# Editing a minibinder against a bacterial phosphoesterase

The binder covers a patch of this bacterial phosphoesterase where helices, loops and short stretches of strand meet. The surface mixes exposed hydrophobic side chains with charged residues and accessible backbone groups.

Target sequence: MRIGIISDTHMPRRGNTLPQFVLEAFSNVDMILHAGDINDWSVLRELNELAPTTAIAGNTDSPAMADILGQKITLELDGFQVGLTHGHLGRGKTTPERALHTFPDADVIVFGHSHQPYNKDHNGQLLLNPGSATDPRGEPRPSVAILTLTDAGASAEIVYR

Starting binder, 75 residues: MNLDVDYSALSDAQAAETLASFAEAFLFYGGPADFVAEKGSSERVRRIAERDYKLLVLQYELFLAGVAEKRRREQ

Here is the predicted structure of the unmutated complex.
Amino acid sequence: MRIGIISDTHMPRRGNTLPQFVLEAFSNVDMILHAGDINDWSVLRELNELAPTTAIAGNTDSPAMADILGQKITLELDGFQVGLTHGHLGRGKTTPERALHTFPDADVIVFGHSHQPYNKDHNGQLLLNPGSATDPRGEPRPSVAILTLTDAGASAEIVYR
Amino acid sequence: MNLDVDYSALSDAQAAETLASFAEAFLFYGGPADFVAEKGSSERVRRIAERDYKLLVLQYELFLAGVAEKRRREQ
């Protein structure tokens, strides 16, 4: 299973449509996860045209959107427990720490918030932040990620513009 | 999905914004026929999508009940 991972799109402020590199990176994925700070529902509709999309809300999403989407979810995908959260809530001083504490039993933890790509194993848990597709801030380029689930395990790749 | 929201506590402006968000959410989650591009999606992905749509419907019913409760308290 190939899963497109995207976060912190901040649209329409950061643009009116998804960047072309996102469309290309997600051209052959089985589903998409959005880790929050979406802002406009049209982002989710565009992603849904590429593949089935699941999303949670971030700290800049409206209260109404956050109530509907929720702020965390656990999915069972190809025998893996995949946690999805933004990383702005809960215990921890850093974004990865907050994500880790939110999902102590997940095999993969997908998060956002920092706009910083992160792809590291933590005691058998894969911690994955795709960065921002539109607003890299201190990073040199925008990014997304591809999560791959196989019988050999879970792995991820950061895909830069 | 958050099923613990007290929709009876919303102001009229907040309720209007929430109603607009539900309209957008229904366009995103869709009905079963419009719901998910079936491009080799697994049965697991389809079940996630169906569950999310059912939860959205339930959440919308809670919203309508909360708005009705607020109106009763104000009359």
């Amino acid at each position: 299973m190939r899963i497109g991972i995207i976060s912190d799109t901040h649209m329409p402020r950061r643009g009116n449509t998804l960047p072309q590199f996102v469309l290309e990176a997600f051209s052959n994925v089985d589903m998409i996860l959005h880790a929050g700070d979406i802002n406009d529902w049209s982002v989710l509709r565009e992603l849904n045209e590429l593949a089935p999309t699941t999303a949670i809300a971030g700290n800049t999403d409206s209260p109404a959107m956050a109530d509907i989407l929720g702020q965390k979810i656990t999915l069972e995908l190809d025998g893996f427990q995949v946690g999805l959260t933004h990383g702005h809530l809960g215990r921890g001083k850093t974004t990865p720490e907050r994500a880790l504490h939110t999902f102590p039993d997940a095999d993969v933890i997908v998060f956002g918030h920092s706009h910083q790509p992160y792809n590291k194993d933590h005691n058998g848990q894969l911690l994955l932040n795709p960065g921002s597709a539109t607003d890299p801030r201190g990073e040199p380029r925008p990014s997304v990620a591809i999560l791959t689930l196989t019988d050999a395990g879970a792995s991820a790749e950061i895909v830069y513009r | 999905m958050n099923l613990d929201v007290d929709y009876s506590a919303l102001s009229d402006a907040q309720a209007a914004e929430t109603l607009a968000s539900f309209a957008e959410a229904f366009l995103f989650y869709g009905g079963p026929a419009d719901f998910v591009a079936e491009k080799g999606s697994s049965e697991r992905v389809r079940r996630i999508a169906e569950r999310d749509y059912k939860l959205l419907v339930l959440q919308y019913e809670l919203f309508l009940a909360g708005v009705a409760e607020k109106r009763r308290r104000e009359q």

The binder's first helix lies across the target's Trp41, Ile68 and Pro52, its second helix reaches Leu75 to Leu77, and its N-terminal loop runs beside Asp67 to Leu69. Every structure here, and every verdict on binding, comes from computation rather than measurement. Each variant is built on the working design, the best so far, and compared with it.

## 1. N2Y+Q59V

With N2Y+Q59V, predicted affinity falls sharply. The binder's Asn2 and Gln59 both hydrogen-bond to the backbone of target Asp67. In the variant the binder shifts: Tyr2 lies against target Pro63, Ala66 and Leu89, while Val59 loses touch. Backbone bonds to target Leu69 and Asn48 also go, suggesting that the new contacts are a poor exchange.

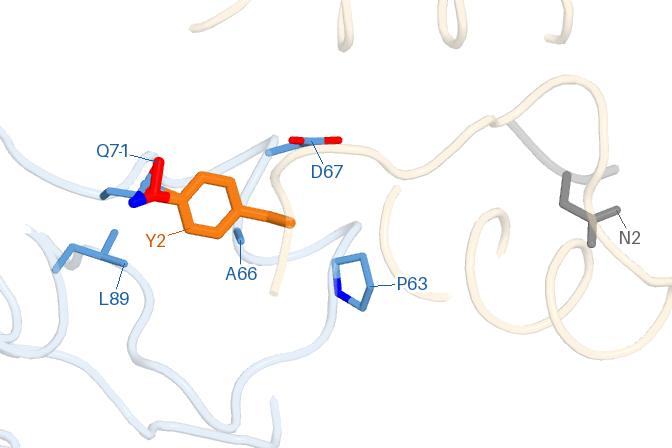
N2Y near target Pro63, Ala66, Asp67 and Leu89, with the old side chain gray, the new one orange and target residues blue. Here and below, any dashes link polar atoms that lie close in one sampled model; a bond that most other predictions lack is treated as absent in the text.

## 2. N2Q+A25Q

N2Q+A25Q makes predicted binding much weaker. No reliable placement emerges, so new contacts cannot be read. Binder Ala25 sits against target Trp41 and Ile68, where a longer, polar glutamine may fit badly, but the edit at Asn2 could also be responsible.

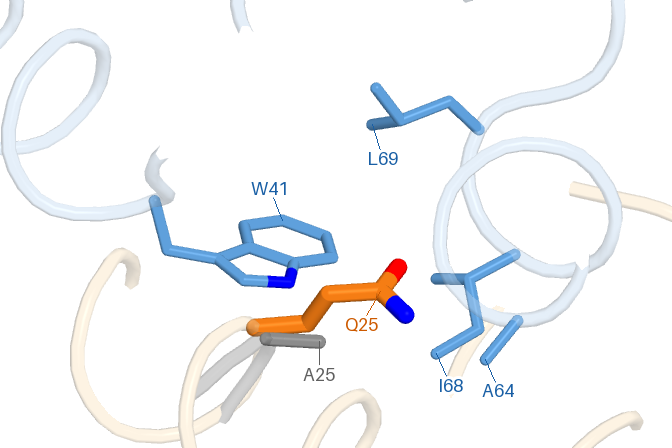
A25Q, overlaid on the earlier pose, with target Trp41, Ala64, Ile68 and Leu69.

## 3. M1Y+R44K

Predicted affinity drops steeply for M1Y+R44K. Binder Tyr1 loses methionine's contacts with target Ile68 and Leu69. Lys44 forms a salt bridge with target Asp67, whereas arginine paired with Glu76. Hydrophobic contacts with target Leu69 and Leu75 vanish too, so conserving the charge does not conserve the interface.

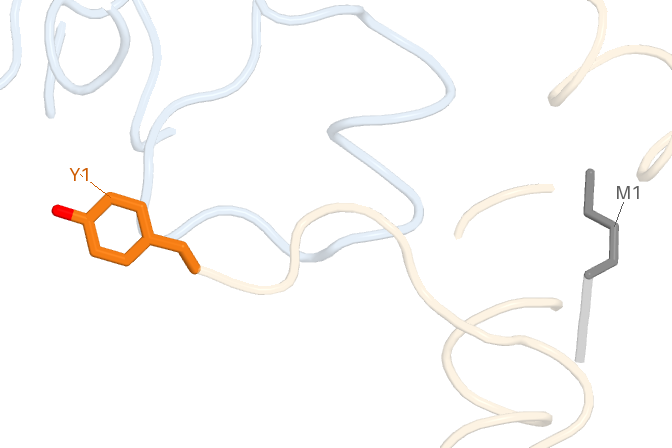
M1Y, with no target residue close enough to draw.

## 4. M1S+R44E

For M1S+R44E, predicted binding is stronger, and this becomes the working design. Binder Ser1 makes no lasting contact, but neighboring Asn2 gains hydrogen bonds to the backbone of target Asp67 and Ile68. Glu44 gives up the Glu76 salt bridge, stays against Leu77 and bonds to the backbone of Asp78. These backbone bonds may outweigh repulsion from Asp78, though neither edit can be credited alone.

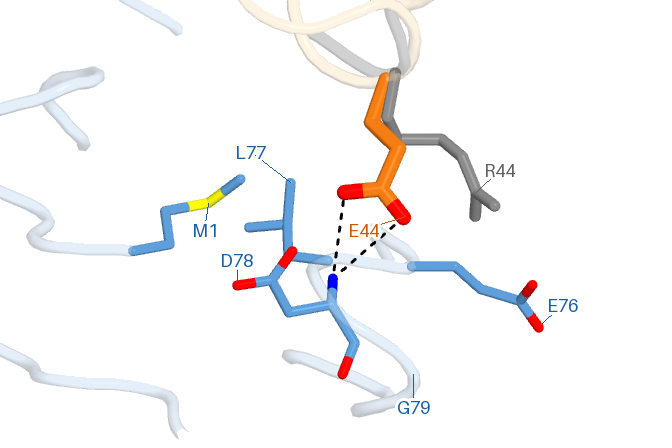
R44E beside target Glu76, Leu77 and Asp78.

## 5. L27K+E44I

L27K+E44I lowers predicted affinity greatly. Binder Lys27, like leucine, only grazes target Arg45. Ile44 cannot make glutamate's side-chain hydrogen bond and leaves Leu77 and Asp78, ending up faintly touching Asp67. The binder shifts, and Asn2 loses its recently gained bonds.

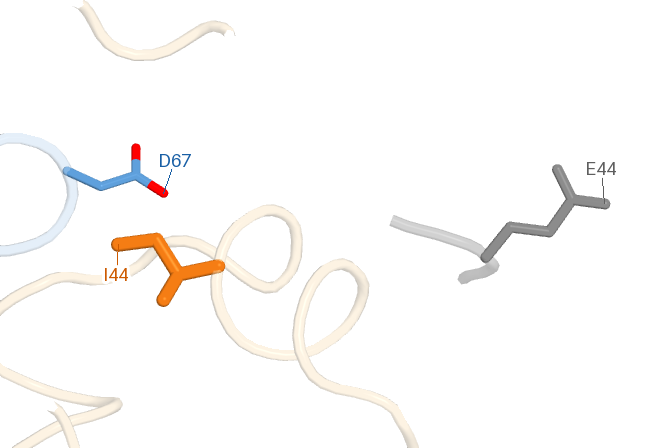
E44I with target Asp67.

## 6. F28H+E44L

Predicted binding is far weaker with F28H+E44L, and the modelled placement is too uncertain to interpret. Binder Phe28 normally nestles among target Trp41, Leu44, Asn48 and Thr53, a site that a smaller, more polar histidine may fill poorly. Leu44 also removes glutamate's hydrogen-bonding group, so the cause is ambiguous.

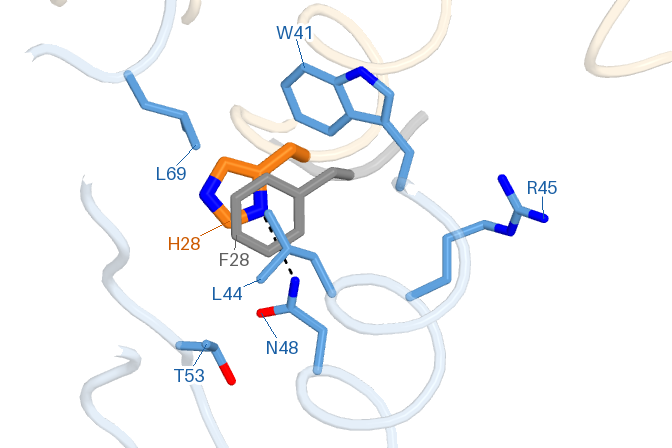
F28H among target Trp41, Leu44, Asn48 and Thr53.

## 7. F35Y

F35Y leaves predicted affinity about level and is not kept. Binder Phe35 rests on target Leu50, Ala51 and Pro52, while tyrosine makes no consistent contact. That loss costs little, suggesting a secondary role for this ring.

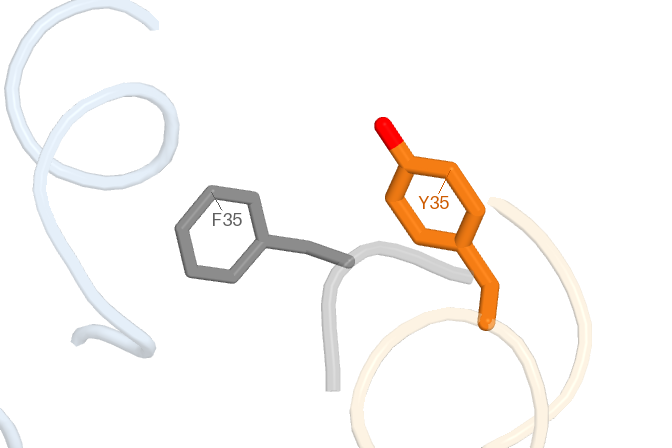
F35Y, with no target residue within drawing range.

## 8. L27Y

With L27Y, predicted binding is weaker. The binder's tyrosine lies more fully against target Arg45 than leucine does, and binder Asp52 gains a hydrogen bond to target Thr54. These added contacts do not explain the decline.

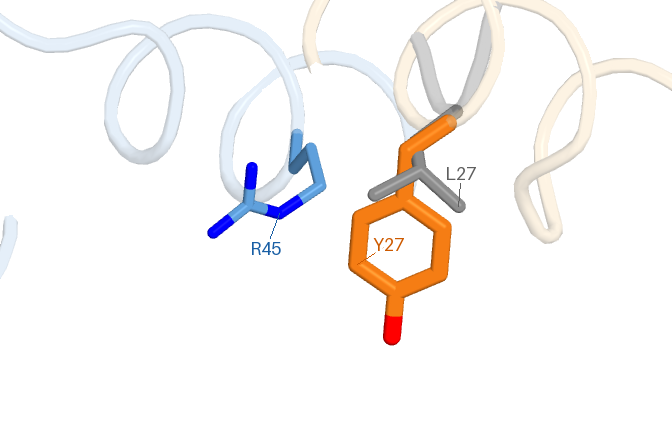
L27Y next to target Arg45.

## 9. V45I+D52Q

Predicted affinity rises with V45I+D52Q, and both edits are carried forward. Binder Ile45 keeps valine's contacts with target Met31 and Pro52 and extends to Asp30. Gln52 hydrogen-bonds to target Thr54, which the shorter aspartate only brushed. Extra reach plausibly helps at either position. Meanwhile, binder Ser1 forms backbone bonds with target Ile68 and Leu69 as Asn2 gives up its added ones.

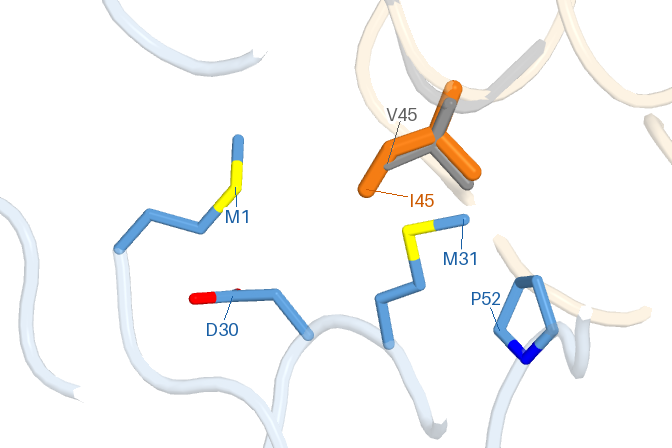
V45I with target Met1, Asp30, Met31 and Pro52.

## 10. S21A+F35Y

S21A+F35Y barely changes predicted binding, so the working design stands. Binder Ala21 settles against target Ala64, where serine made only glancing contact. Tyr35 trades the ring's contacts with target Asn48 and Pro52 for a hydrogen bond to the Asn48 backbone, with no net benefit from the pair.

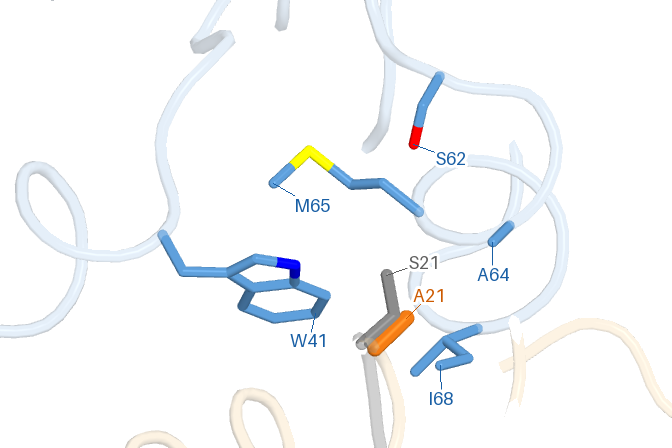
S21A near target Trp41, Ala64, Met65 and Ile68.

## 11. F35Y

On the current working design, F35Y alone again leaves predicted affinity essentially unchanged. The binder's ring now touches target Ala51 and Pro52 instead of Asn48 and Pro52. Tyrosine's contacts differ from model to model, suggesting that its hydroxyl has no fixed partner. Phenylalanine stays.

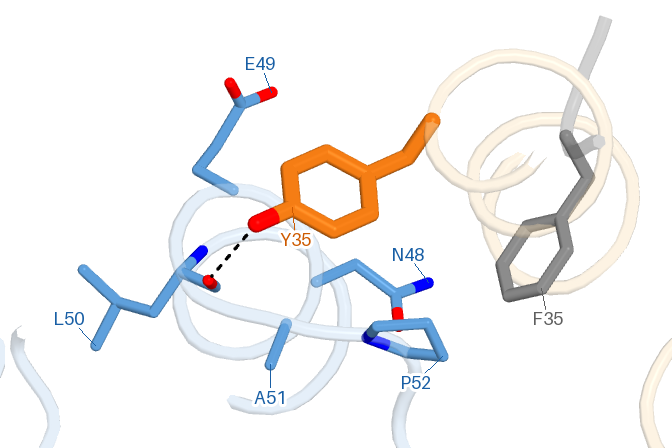
F35Y beside target Asn48, Ala51 and Pro52.

## 12. K39R

Predicted binding holds steady with K39R. Binder Lys39 hydrogen-bonds to the backbone of target Asn48 and Glu49. Arginine keeps the Asn48 bond and the contact with Pro52, but merely leans on Glu49. Either long, positive side chain seems to serve, and lysine remains.

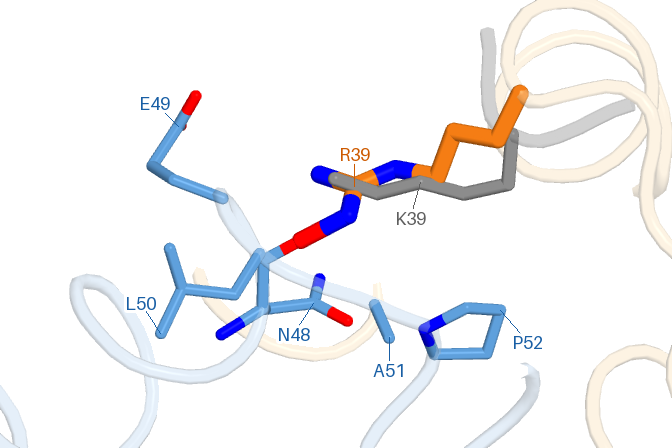
K39R with target Asn48, Glu49 and Pro52.

## 13. P32N

P32N raises predicted affinity and joins the working design. Binder Pro32 has no stable partner, whereas asparagine touches target Pro52 and hydrogen-bonds to the backbone of Thr53. Nearby Phe35 gains contact with target Leu50 and Ala51, although Lys39 loses its Glu49 bond. The likely benefit is an amide that satisfies exposed target backbone, something proline's side chain cannot do.

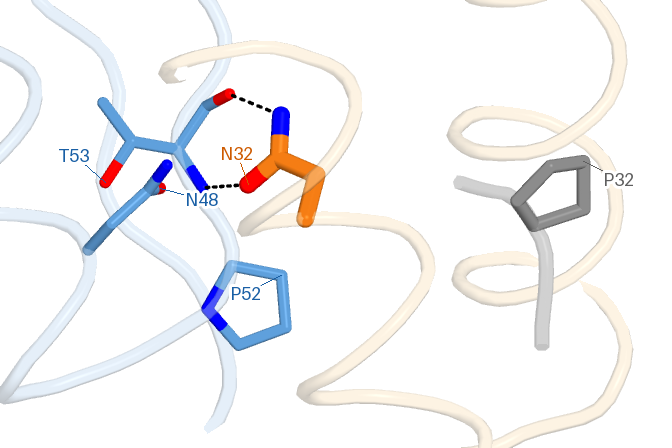
P32N with target Asn48, Pro52 and Thr53.

## 14. A25F

Predicted affinity falls heavily with A25F. The new ring reaches target Leu44, Met65, Ile68 and Leu69, yet gives up alanine's contact with Trp41. Binder Phe28 also loses Trp41, and Tyr29 loses Leu69. The bulk probably crowds its neighbors out of place, a reading consistent with the earlier glutamine variant.

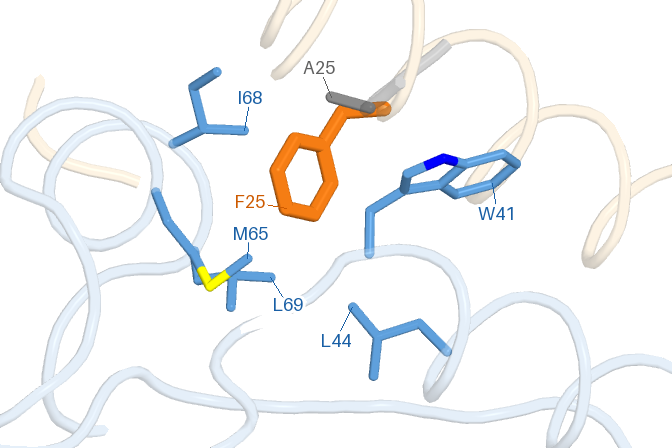
A25F among target Trp41, Leu44, Met65, Ile68 and Leu69.

## 15. Q59L

With Q59L, predicted binding is about the same, and glutamine is retained. Binder Leu59 exchanges a hydrogen bond to the backbone of target Asp67 for hydrophobic contact with Ile68. The two interactions appear to be of similar value.

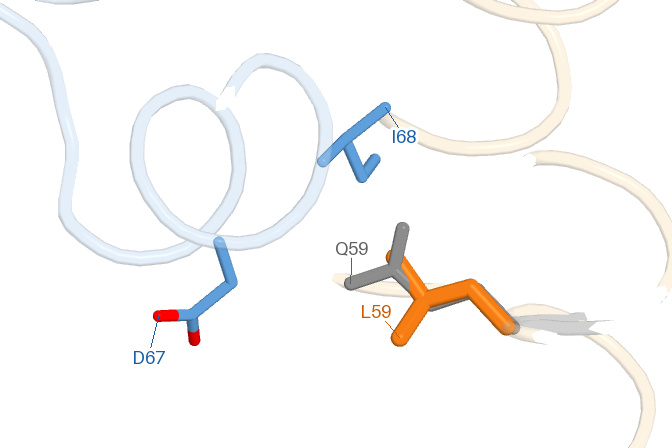
Q59L beside target Asp67 and Ile68.

## 16. E44H+I45Q

E44H+I45Q weakens predicted binding. Binder His44 touches target Met1 and Leu77 but lacks the Asp78 bond. Gln45 bonds to the backbone of target Asp30 while surrendering isoleucine's contacts with Met1, Met31 and Pro52. Binder Ile48 loses Met31, and Ser1 loses its backbone bonds. A polar group may be a poor fit for this hydrophobic patch, though the two edits cannot be separated.

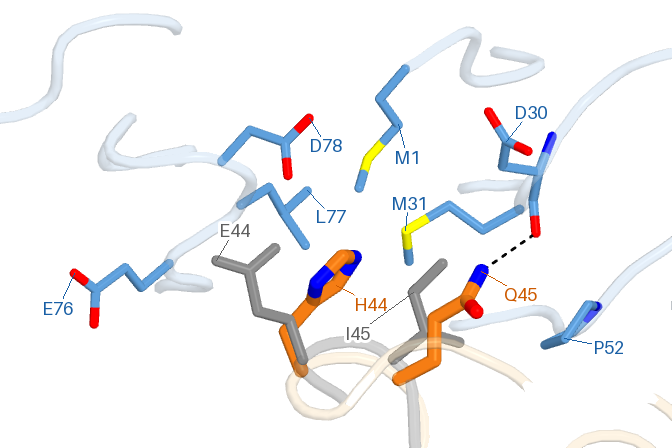
E44H+I45Q with target Met1, Asp30, Met31, Pro52, Leu77 and Asp78.

## What the target asks of a binder

The best design is variant 13, combining M1S+P32N+R44E+V45I+D52Q. Its predicted binding is far stronger than that of the starting binder, and its interface is modelled with confidence.

Final binder: SNLDVDYSALSDAQAAETLASFAEAFLFYGGNADFVAEKGSSEEIRRIAERQYKLLVLQYELFLAGVAEKRRREQ

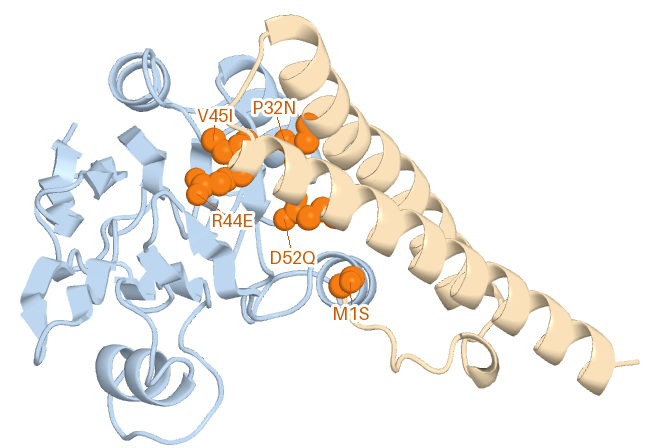
The final complex, with the target pale blue, the binder pale orange and side chains that differ from the start as orange spheres.

The predictions favor a closely fitted hydrophobic center. On the binder's first helix, small Ala25 meets target Trp41 and Ile68, leaving room for aromatic Phe28 against Trp41 and Leu44, and Tyr29 against Leu69. On the second helix, aliphatic Ile45 and Ile48 cover target Met31, Pro52 and Leu75.

Around that center, they favor hydrogen bonds, mostly to target backbone. Binder Ser1 and Asn2 pair with Asp67 to Leu69, Asn32 reaches Thr53, Glu44 reaches Asp78, and Gln52 bonds to Thr54. Of these, only Asn32 shows its benefit as a single edit. There is latitude for phenylalanine or tyrosine at binder position 35, lysine or arginine at 39, and glutamine or leucine at 59.

The clearest things to avoid are bulk at binder position 25 and tyrosine at 27. Paired edits also caution, less firmly, against replacing Asn2 or Phe28, putting tyrosine at 1, making 44 aliphatic or making 45 polar. Added contacts do not by themselves raise predicted affinity, especially when existing ones are displaced.